# Side-chain swaps in a nanobody against PTS Man IIA

The starting design was a nanobody (VHH) of 115 residues, modelled against PTS Man IIA from Lactobacillus. It sat against the target's helices and neighboring loops, using all three CDRs and part of its framework.

Target sequence: MVQVLICTHEEMAVGVKKTAEFIMGPQKNLHAIAAYTDEHLDYQKMIAEFLAKHSSEPVVVLTDILGGSVNTTLGKMLDQYQNLHIISGVNLPMIVQLLLSNEKTLDETIQKTIAEAKNGIQYVNQTLTKQTSSLSDDF

Starting nanobody: QVQLVESGGGLVQAGGSLRLSCAASGFTFRIFATAWYRQAPGKEREWVAAIAISTGGTKYADSVKGRFTISRDNAKNTVYLQMNSLKPEDTAVYYCYVFSYGSYWGQGTQVTVSA

Residues are numbered sequentially along each chain, not by an antibody scheme. All structures and all changes in binding described here were computed, and none was checked by experiment.

In CDR1, the binder's Thr28 and Phe29 lay against target Leu128, Arg30 formed a salt bridge with target Glu116, and Phe32 rested on target Pro93 and Gly120. In CDR2, Ser54 hydrogen-bonded to target Glu116, while Ala52 and Lys59 met target Leu100. CDR3 placed Tyr97 and Phe99 against target Ile23. From the framework, Trp47 hydrogen-bonded to the backbone of target Met24, and Asp62 paired with target Lys28. Each mutant was built on the running best, initially this design, and compared with it.

1. Arg30→Asp + Ile51→Ala was predicted to impair binding. The binder's Arg30 had paired with target Glu116 and leaned on Asn119, whereas binder Ile51 only grazed target Leu100. The mutant could not be placed reliably, so its contacts were unknown. Aspartate might be repelled by the nearby glutamate, and alanine might leave a gap within the nanobody, but the two effects could not be separated.

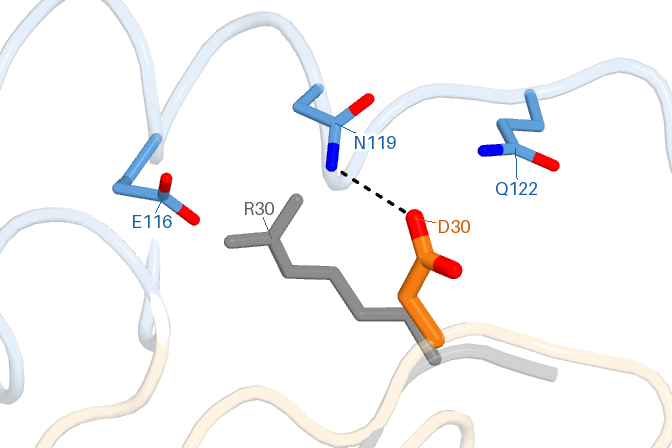
Arg30→Asp near target Glu116, Asn119 and Gln122, with the old side chain gray, the new one orange and target residues blue. Each close-up shows one of several predicted models, with close polar atoms joined by dashes; the text counts only contacts that most of the models share.

2. Ala33→Gly + Ser54→Asn ranked lower. The binder's Ala33 had lightly touched target Ile23 and Val96, and its Ser54 had hydrogen-bonded to target Glu116. No dependable pose emerged. Glycine may have loosened CDR1, or asparagine's amide may have fitted poorly where the short hydroxyl had been.

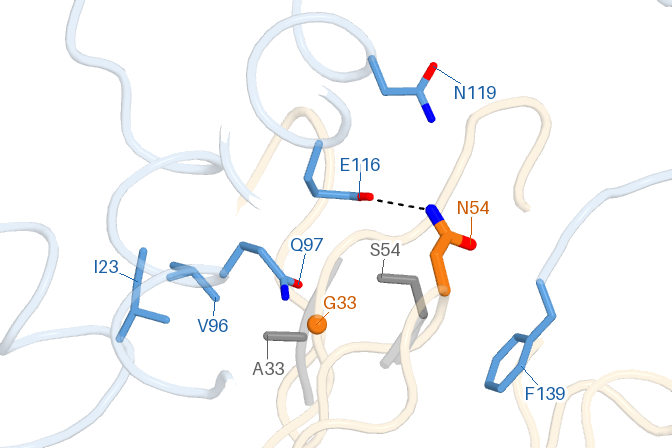
Ala33→Gly and Ser54→Asn among target Ile23, Val96, Gln97 and Glu116.

3. With Phe32→Met, predicted affinity fell. The binder's ring had rested on target Pro93 and Gly120, which offer a fairly flat, nonpolar surface. Methionine is also hydrophobic, but its thin, flexible chain may have covered that surface less well. The mutant's position was too uncertain to confirm this.

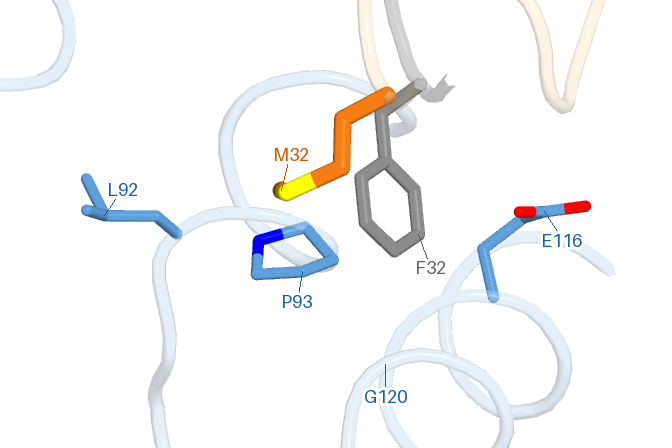
Phe32→Met, laid onto the earlier design's pose, near target Leu92, Pro93 and Gly120.

4. Phe29→Asp + Phe99→Tyr was less likely to bind, by the model. Both binder rings had occupied largely nonpolar sites: Phe29 against target Val124, Thr127 and Leu128, and Phe99 against target Ile23, Leu92 and Val96. The swaps brought a charge to one and a hydroxyl to the other, both costly to bury without a partner. Either could have contributed, and the model settled on no clear arrangement.

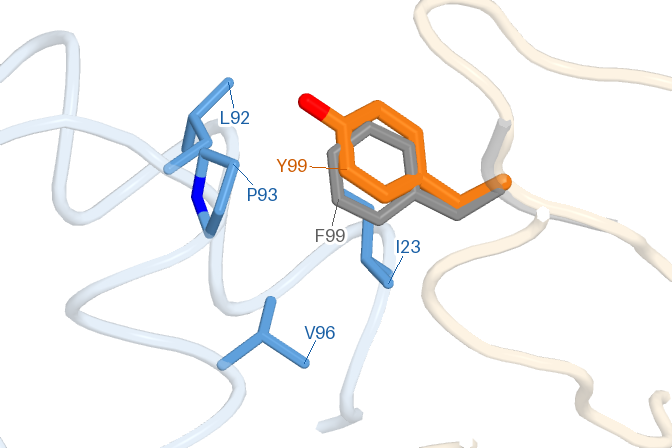
Phe99→Tyr, laid onto the earlier design's pose, near target Ile23, Leu92, Pro93 and Val96.

5. Thr28→Ser + Arg30→Pro ranked about level with the running best and was not kept. The binder's Thr28 had packed against target Leu128, with a backbone hydrogen bond to Gln131. Although the new contacts were unresolved, proline cannot form a salt bridge, so binder Arg30's link to target Glu116 appeared dispensable. Losing that link was thus unlikely to be the whole explanation for mutant 1.

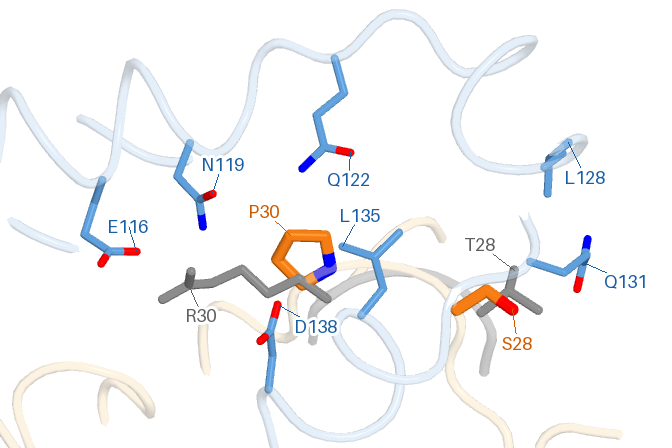
Thr28→Ser and Arg30→Pro with target Glu116, Asn119, Leu128 and Gln131.

6. Ala52→Ser + Tyr101→Lys was computed to be unfavorable. The binder's Ala52 had met target Leu100, and its Tyr101 had met target Val124. Each swap put a more polar group beside a hydrophobic side chain, a plausible cost in either place, though no trustworthy pose showed which mattered.

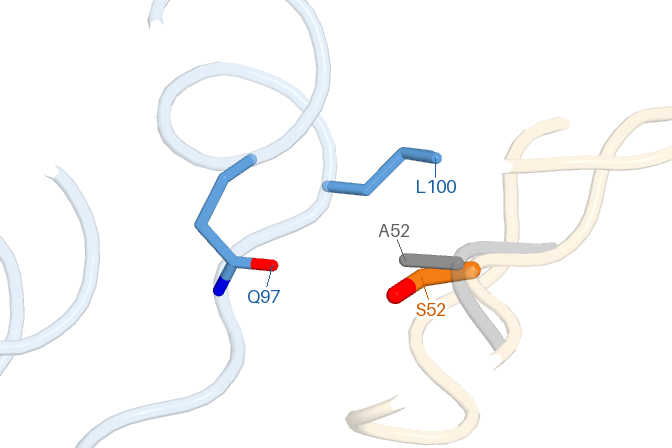
Ala52→Ser beside target Gln97 and Leu100.

7. Gly57→Glu lowered predicted affinity. This CDR2 glycine had just brushed the target loop at Leu100 and Asn102, and the mutant had no well-defined placement. Glycine takes little room and permits backbone angles that other residues resist, so a side chain may have crowded the site or strained the CDR2 turn.

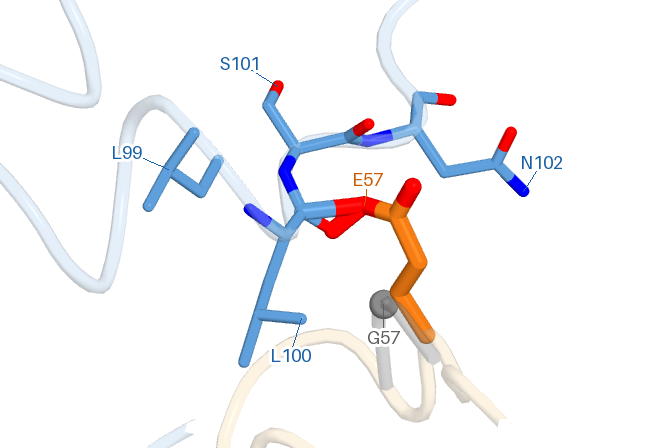
Gly57→Glu next to target Leu99, Leu100, Ser101 and Asn102.

8. Ser54→Arg + Ser103→Asn was predicted to improve binding and became the running best. Where the binder's serine had offered a hydrogen bond, Arg54 lay along target Glu116 and formed a salt bridge with it, while binder Arg30 lost its own. Binder position 103, previously without a steady contact, now grazed target Phe22. Elsewhere in the binder, Thr55 gained a hydrogen bond to target Gln97, and Thr58 a backbone one to target Leu100. Binder Phe32 exchanged target Gly120 for Val96, and binder Lys59 stopped packing on target Leu100. A long, positive side chain suits an exposed glutamate, making arginine the likelier contributor, but neither swap was tested alone.

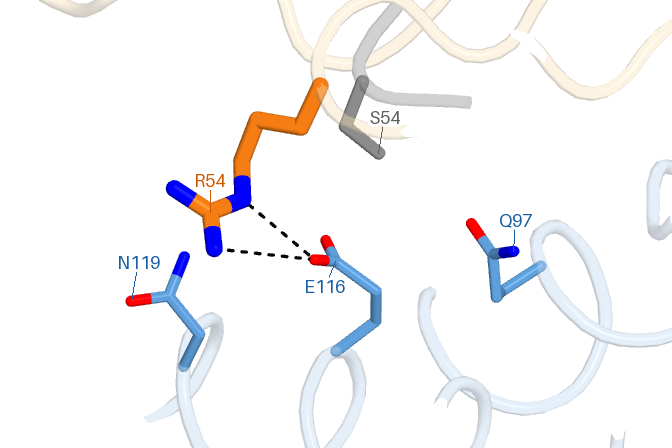
Ser54→Arg with target Gln97, Glu116 and Asn119.

9. Thr28→Asp ranked below the new running best. The binder's threonine had by now only skimmed target Leu128, Gln131 and Leu135. Aspartate kept just a faint contact with target Gln131, and the pose shifted. A charge may have been unwelcome beside the two leucines, although such light contacts explain little.

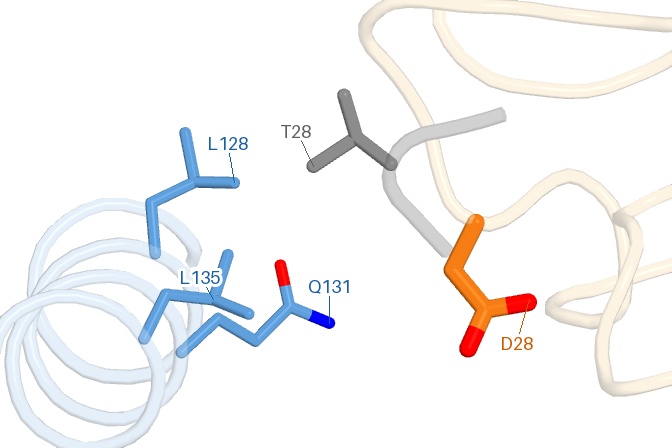
Thr28→Asp near target Leu128, Gln131 and Leu135.

10. Phe29→Gly made predicted affinity fall steeply. The binder's ring had packed against target Thr127, Leu128 and Gln131, and without it the model found no convincing pose. Removing the side chain probably cost both hydrophobic contact and support for CDR1, consistent with the lower rank of mutant 4, which had aspartate here.

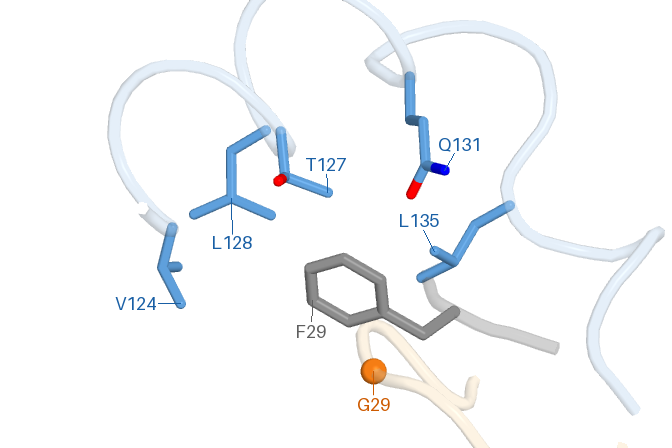
Phe29→Gly among target Val124, Thr127, Leu128 and Gln131.

11. Ile51→Leu + Tyr97→Val was computed to be unfavorable. The binder's Ile51 hardly reached target Leu100, while its Tyr97 packed on target Ile23. Valine may have been a poor shape for that spot, or leucine may have disturbed the base of CDR2. With the pose unresolved, the cause remained open.

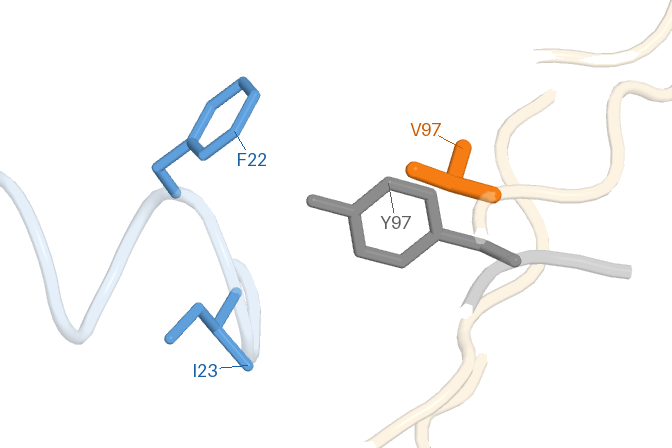
Tyr97→Val beside target Phe22 and Ile23.

12. By the model, Ala50→Phe + Thr58→Met was less likely to bind. The binder's Ala50 had sat at the edge of target Leu100, perhaps with too little room for a ring. Binder Thr58 had hydrogen-bonded to target Asn102 and, backbone to backbone, to Leu100, and methionine lacks its hydroxyl. Crowding and lost hydrogen bonding were both possible, but the mutant's placement was uncertain.

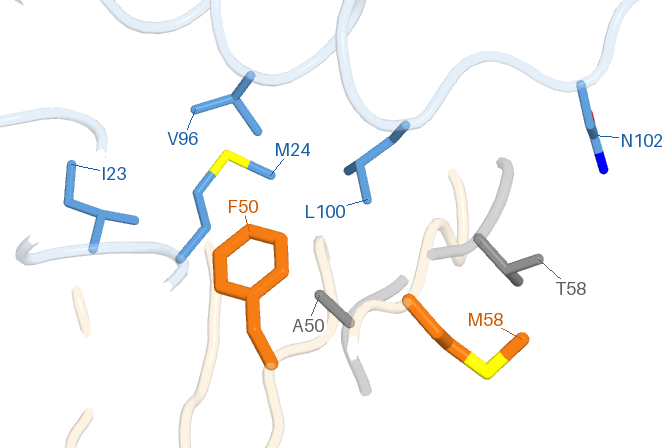
Ala50→Phe and Thr58→Met with target Ile23, Met24, Leu100 and Asn102.

13. Tyr97→His + Phe99→Ala raised predicted affinity sharply and was carried forward. Both binder rings had packed on target Ile23. Afterwards the pose shifted, with Ala99 nestling against target Phe22 and Ile23 and His97 touching them only lightly. Binder Phe32 gained contact with target Ile23, and framework Tyr37 and Trp47 with target Pro26, while binder Phe29 left target Thr127 and Leu128. Less bulk in CDR3 may have let the nanobody settle more closely on this helix. Shrinking position 97 had not sufficed in mutant 11, however, and the gain belonged to the pair.

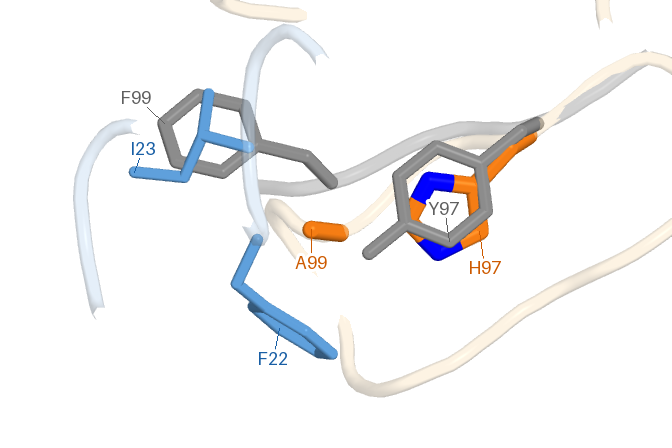
Tyr97→His and Phe99→Ala beside target Phe22 and Ile23, with the old binder laid onto the new pose.

14. Gly57→Leu ranked far lower. The leucine did pack against target Leu100, which glycine had only brushed. However, the binder's Ala50 lost its packing on that same residue, its Tyr37 left target Pro26, and its Ile31 left target Phe139. A new contact thus came at the expense of others. Together with the glutamate result, this suggested that any sizeable side chain here disturbs the fit, whatever its polarity.

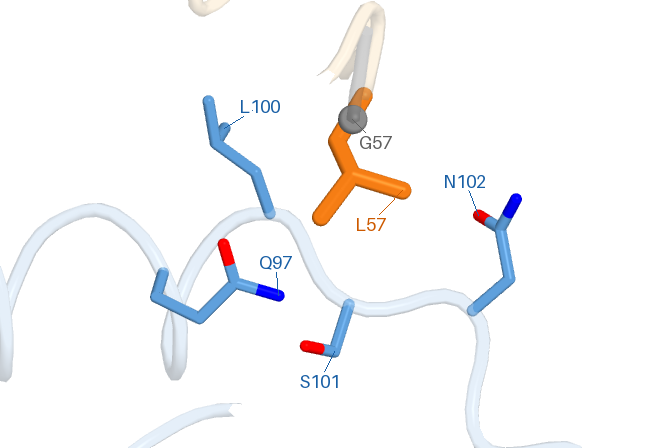
Gly57→Leu near target Gln97, Leu100, Ser101 and Asn102.

15. Tyr101→His was computed to be favorable and joined the running best. In this pose, neither residue made a steady contact with the target. The differences lay at target Phe139, which gained the binder's Phe29 as a partner and lost its Ile31, Ile53 and Asn77. An indirect effect on loop shape was possible, but the contacts did not explain the gain.

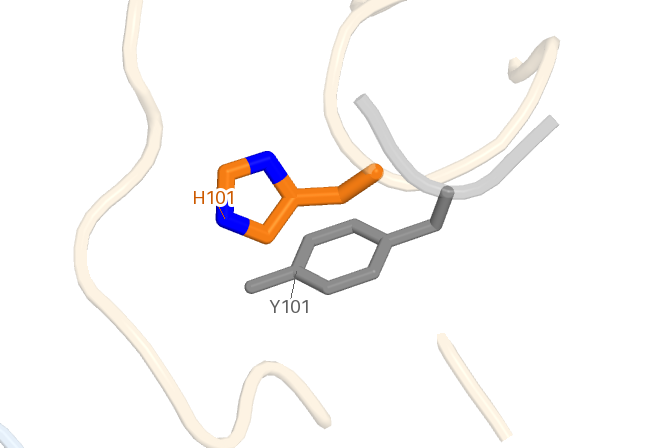
Tyr101→His, with no target residue close enough to be drawn.

16. Ile51→Lys + Lys59→Phe was predicted to impair binding severely, and no credible pose was found. The binder's Lys59 had been hydrogen-bonding to target Gln27 and Asn29, which a phenyl ring cannot do. Binder Ile51 scarcely met the target, but this position usually faces into the nanobody fold, where a charge would be costly. Alanine, leucine and lysine had each appeared there in a lower-ranked mutant, though always with a second swap.

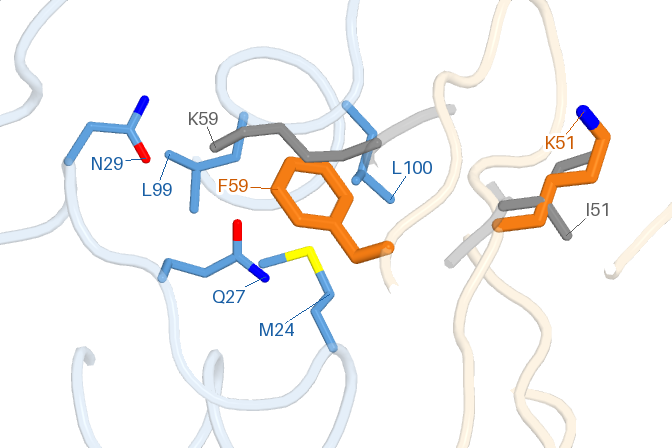
Ile51→Lys and Lys59→Phe with target Gln27, Asn29 and Leu100.

17. Gly57→Tyr + Asn103→Asp was much less likely to bind, by the model. The binder's Gly57 had lain lightly along target Leu100, Ser101 and Asn102, and its Asn103 had come to pack on target Phe22. The mutant could not be positioned with confidence. Tyrosine fitted the pattern of poorly tolerated side chains at 57, but a negative charge against the target's ring could also have contributed.

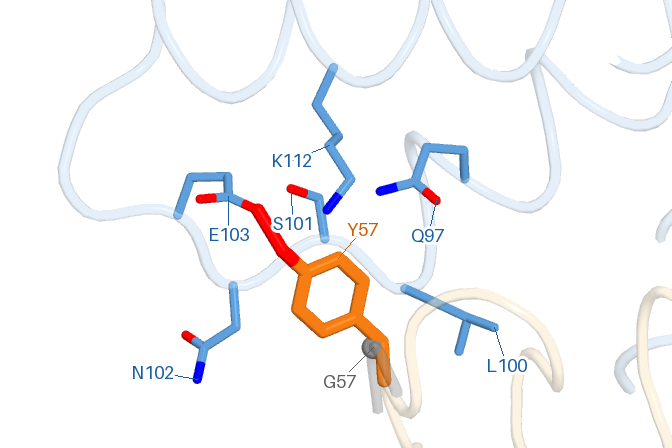
Gly57→Tyr beside target Leu100, Ser101, Asn102 and Glu103.

18. Thr28→Tyr + Phe32→Leu left predicted binding essentially unchanged and was not adopted. The binder's Leu32 packed on target Ile23, Pro93 and Val96, just as phenylalanine had. Binder Tyr28 grazed target Phe139, where threonine had made no steady contact. Binder Arg30 traded a salt bridge with target Asp137 for packing on Asp138, and binder Gly56 lost its backbone hydrogen bond to target Asn102. Branched leucine seemed able to fill this site, though methionine had ranked lower in the starting design.

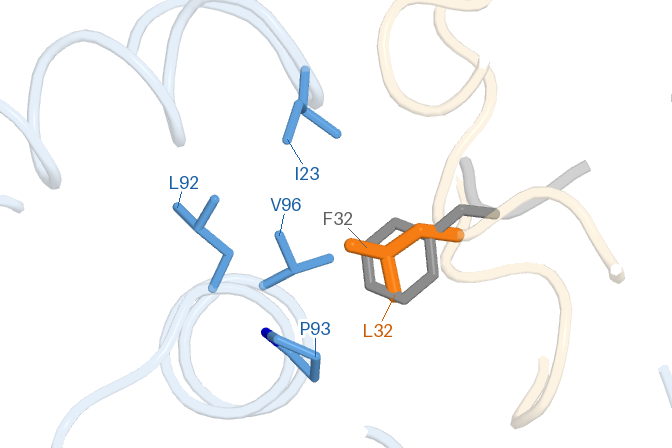
Phe32→Leu against target Ile23, Leu92, Pro93 and Val96.

The best design overall was mutant 15, carrying Ser54→Arg + Tyr97→His + Phe99→Ala + Tyr101→His + Ser103→Asn. It ranked far above the start, and its interface was predicted with confidence.

Final nanobody: QVQLVESGGGLVQAGGSLRLSCAASGFTFRIFATAWYRQAPGKEREWVAAIAIRTGGTKYADSVKGRFTISRDNAKNTVYLQMNSLKPEDTAVYYCHVASHGNYWGQGTQVTVSA

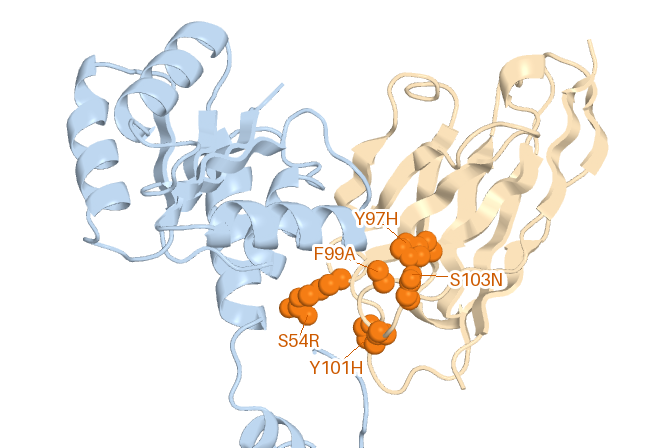
The whole final complex, with the target pale blue, the binder pale orange and the side chains that differ from the start as orange spheres.

Against this target, the predictions favored a close fit to a hydrophobic patch, surrounded by polar contacts. Target Phe22 and Ile23 were best met by a compact CDR3, with Ala99 and Asn103 in contact and His97 alongside, although these swaps were only tested in pairs. Binder position 32 suited phenylalanine, or possibly leucine, against target Ile23, Pro93 and Val96. Position 29 suited a large hydrophobic side chain, finally lying against target Leu128 and Phe139. Histidine was preferred to tyrosine at binder position 101, for unclear reasons.

In CDR2, the predictions favored small Ala50 and Ala52 against target Leu100, positive Arg54 opposite target Glu116, and hydrogen-bonding Thr55, Thr58 and Lys59 toward target Gln97, Asn102 and Gln27/Asn29, respectively. From the framework, Trp47 held the target's Met24 to Pro26 stretch and Asp62 paired with target Lys28.

The clearest things to avoid, by the model, were adding a side chain at binder Gly57 and removing the ring at binder Phe29. Aspartate at binder position 28 and methionine at 32 were also disfavored. On weaker evidence from paired swaps, so were replacing binder Ile51 and setting charges against the target's nonpolar surfaces.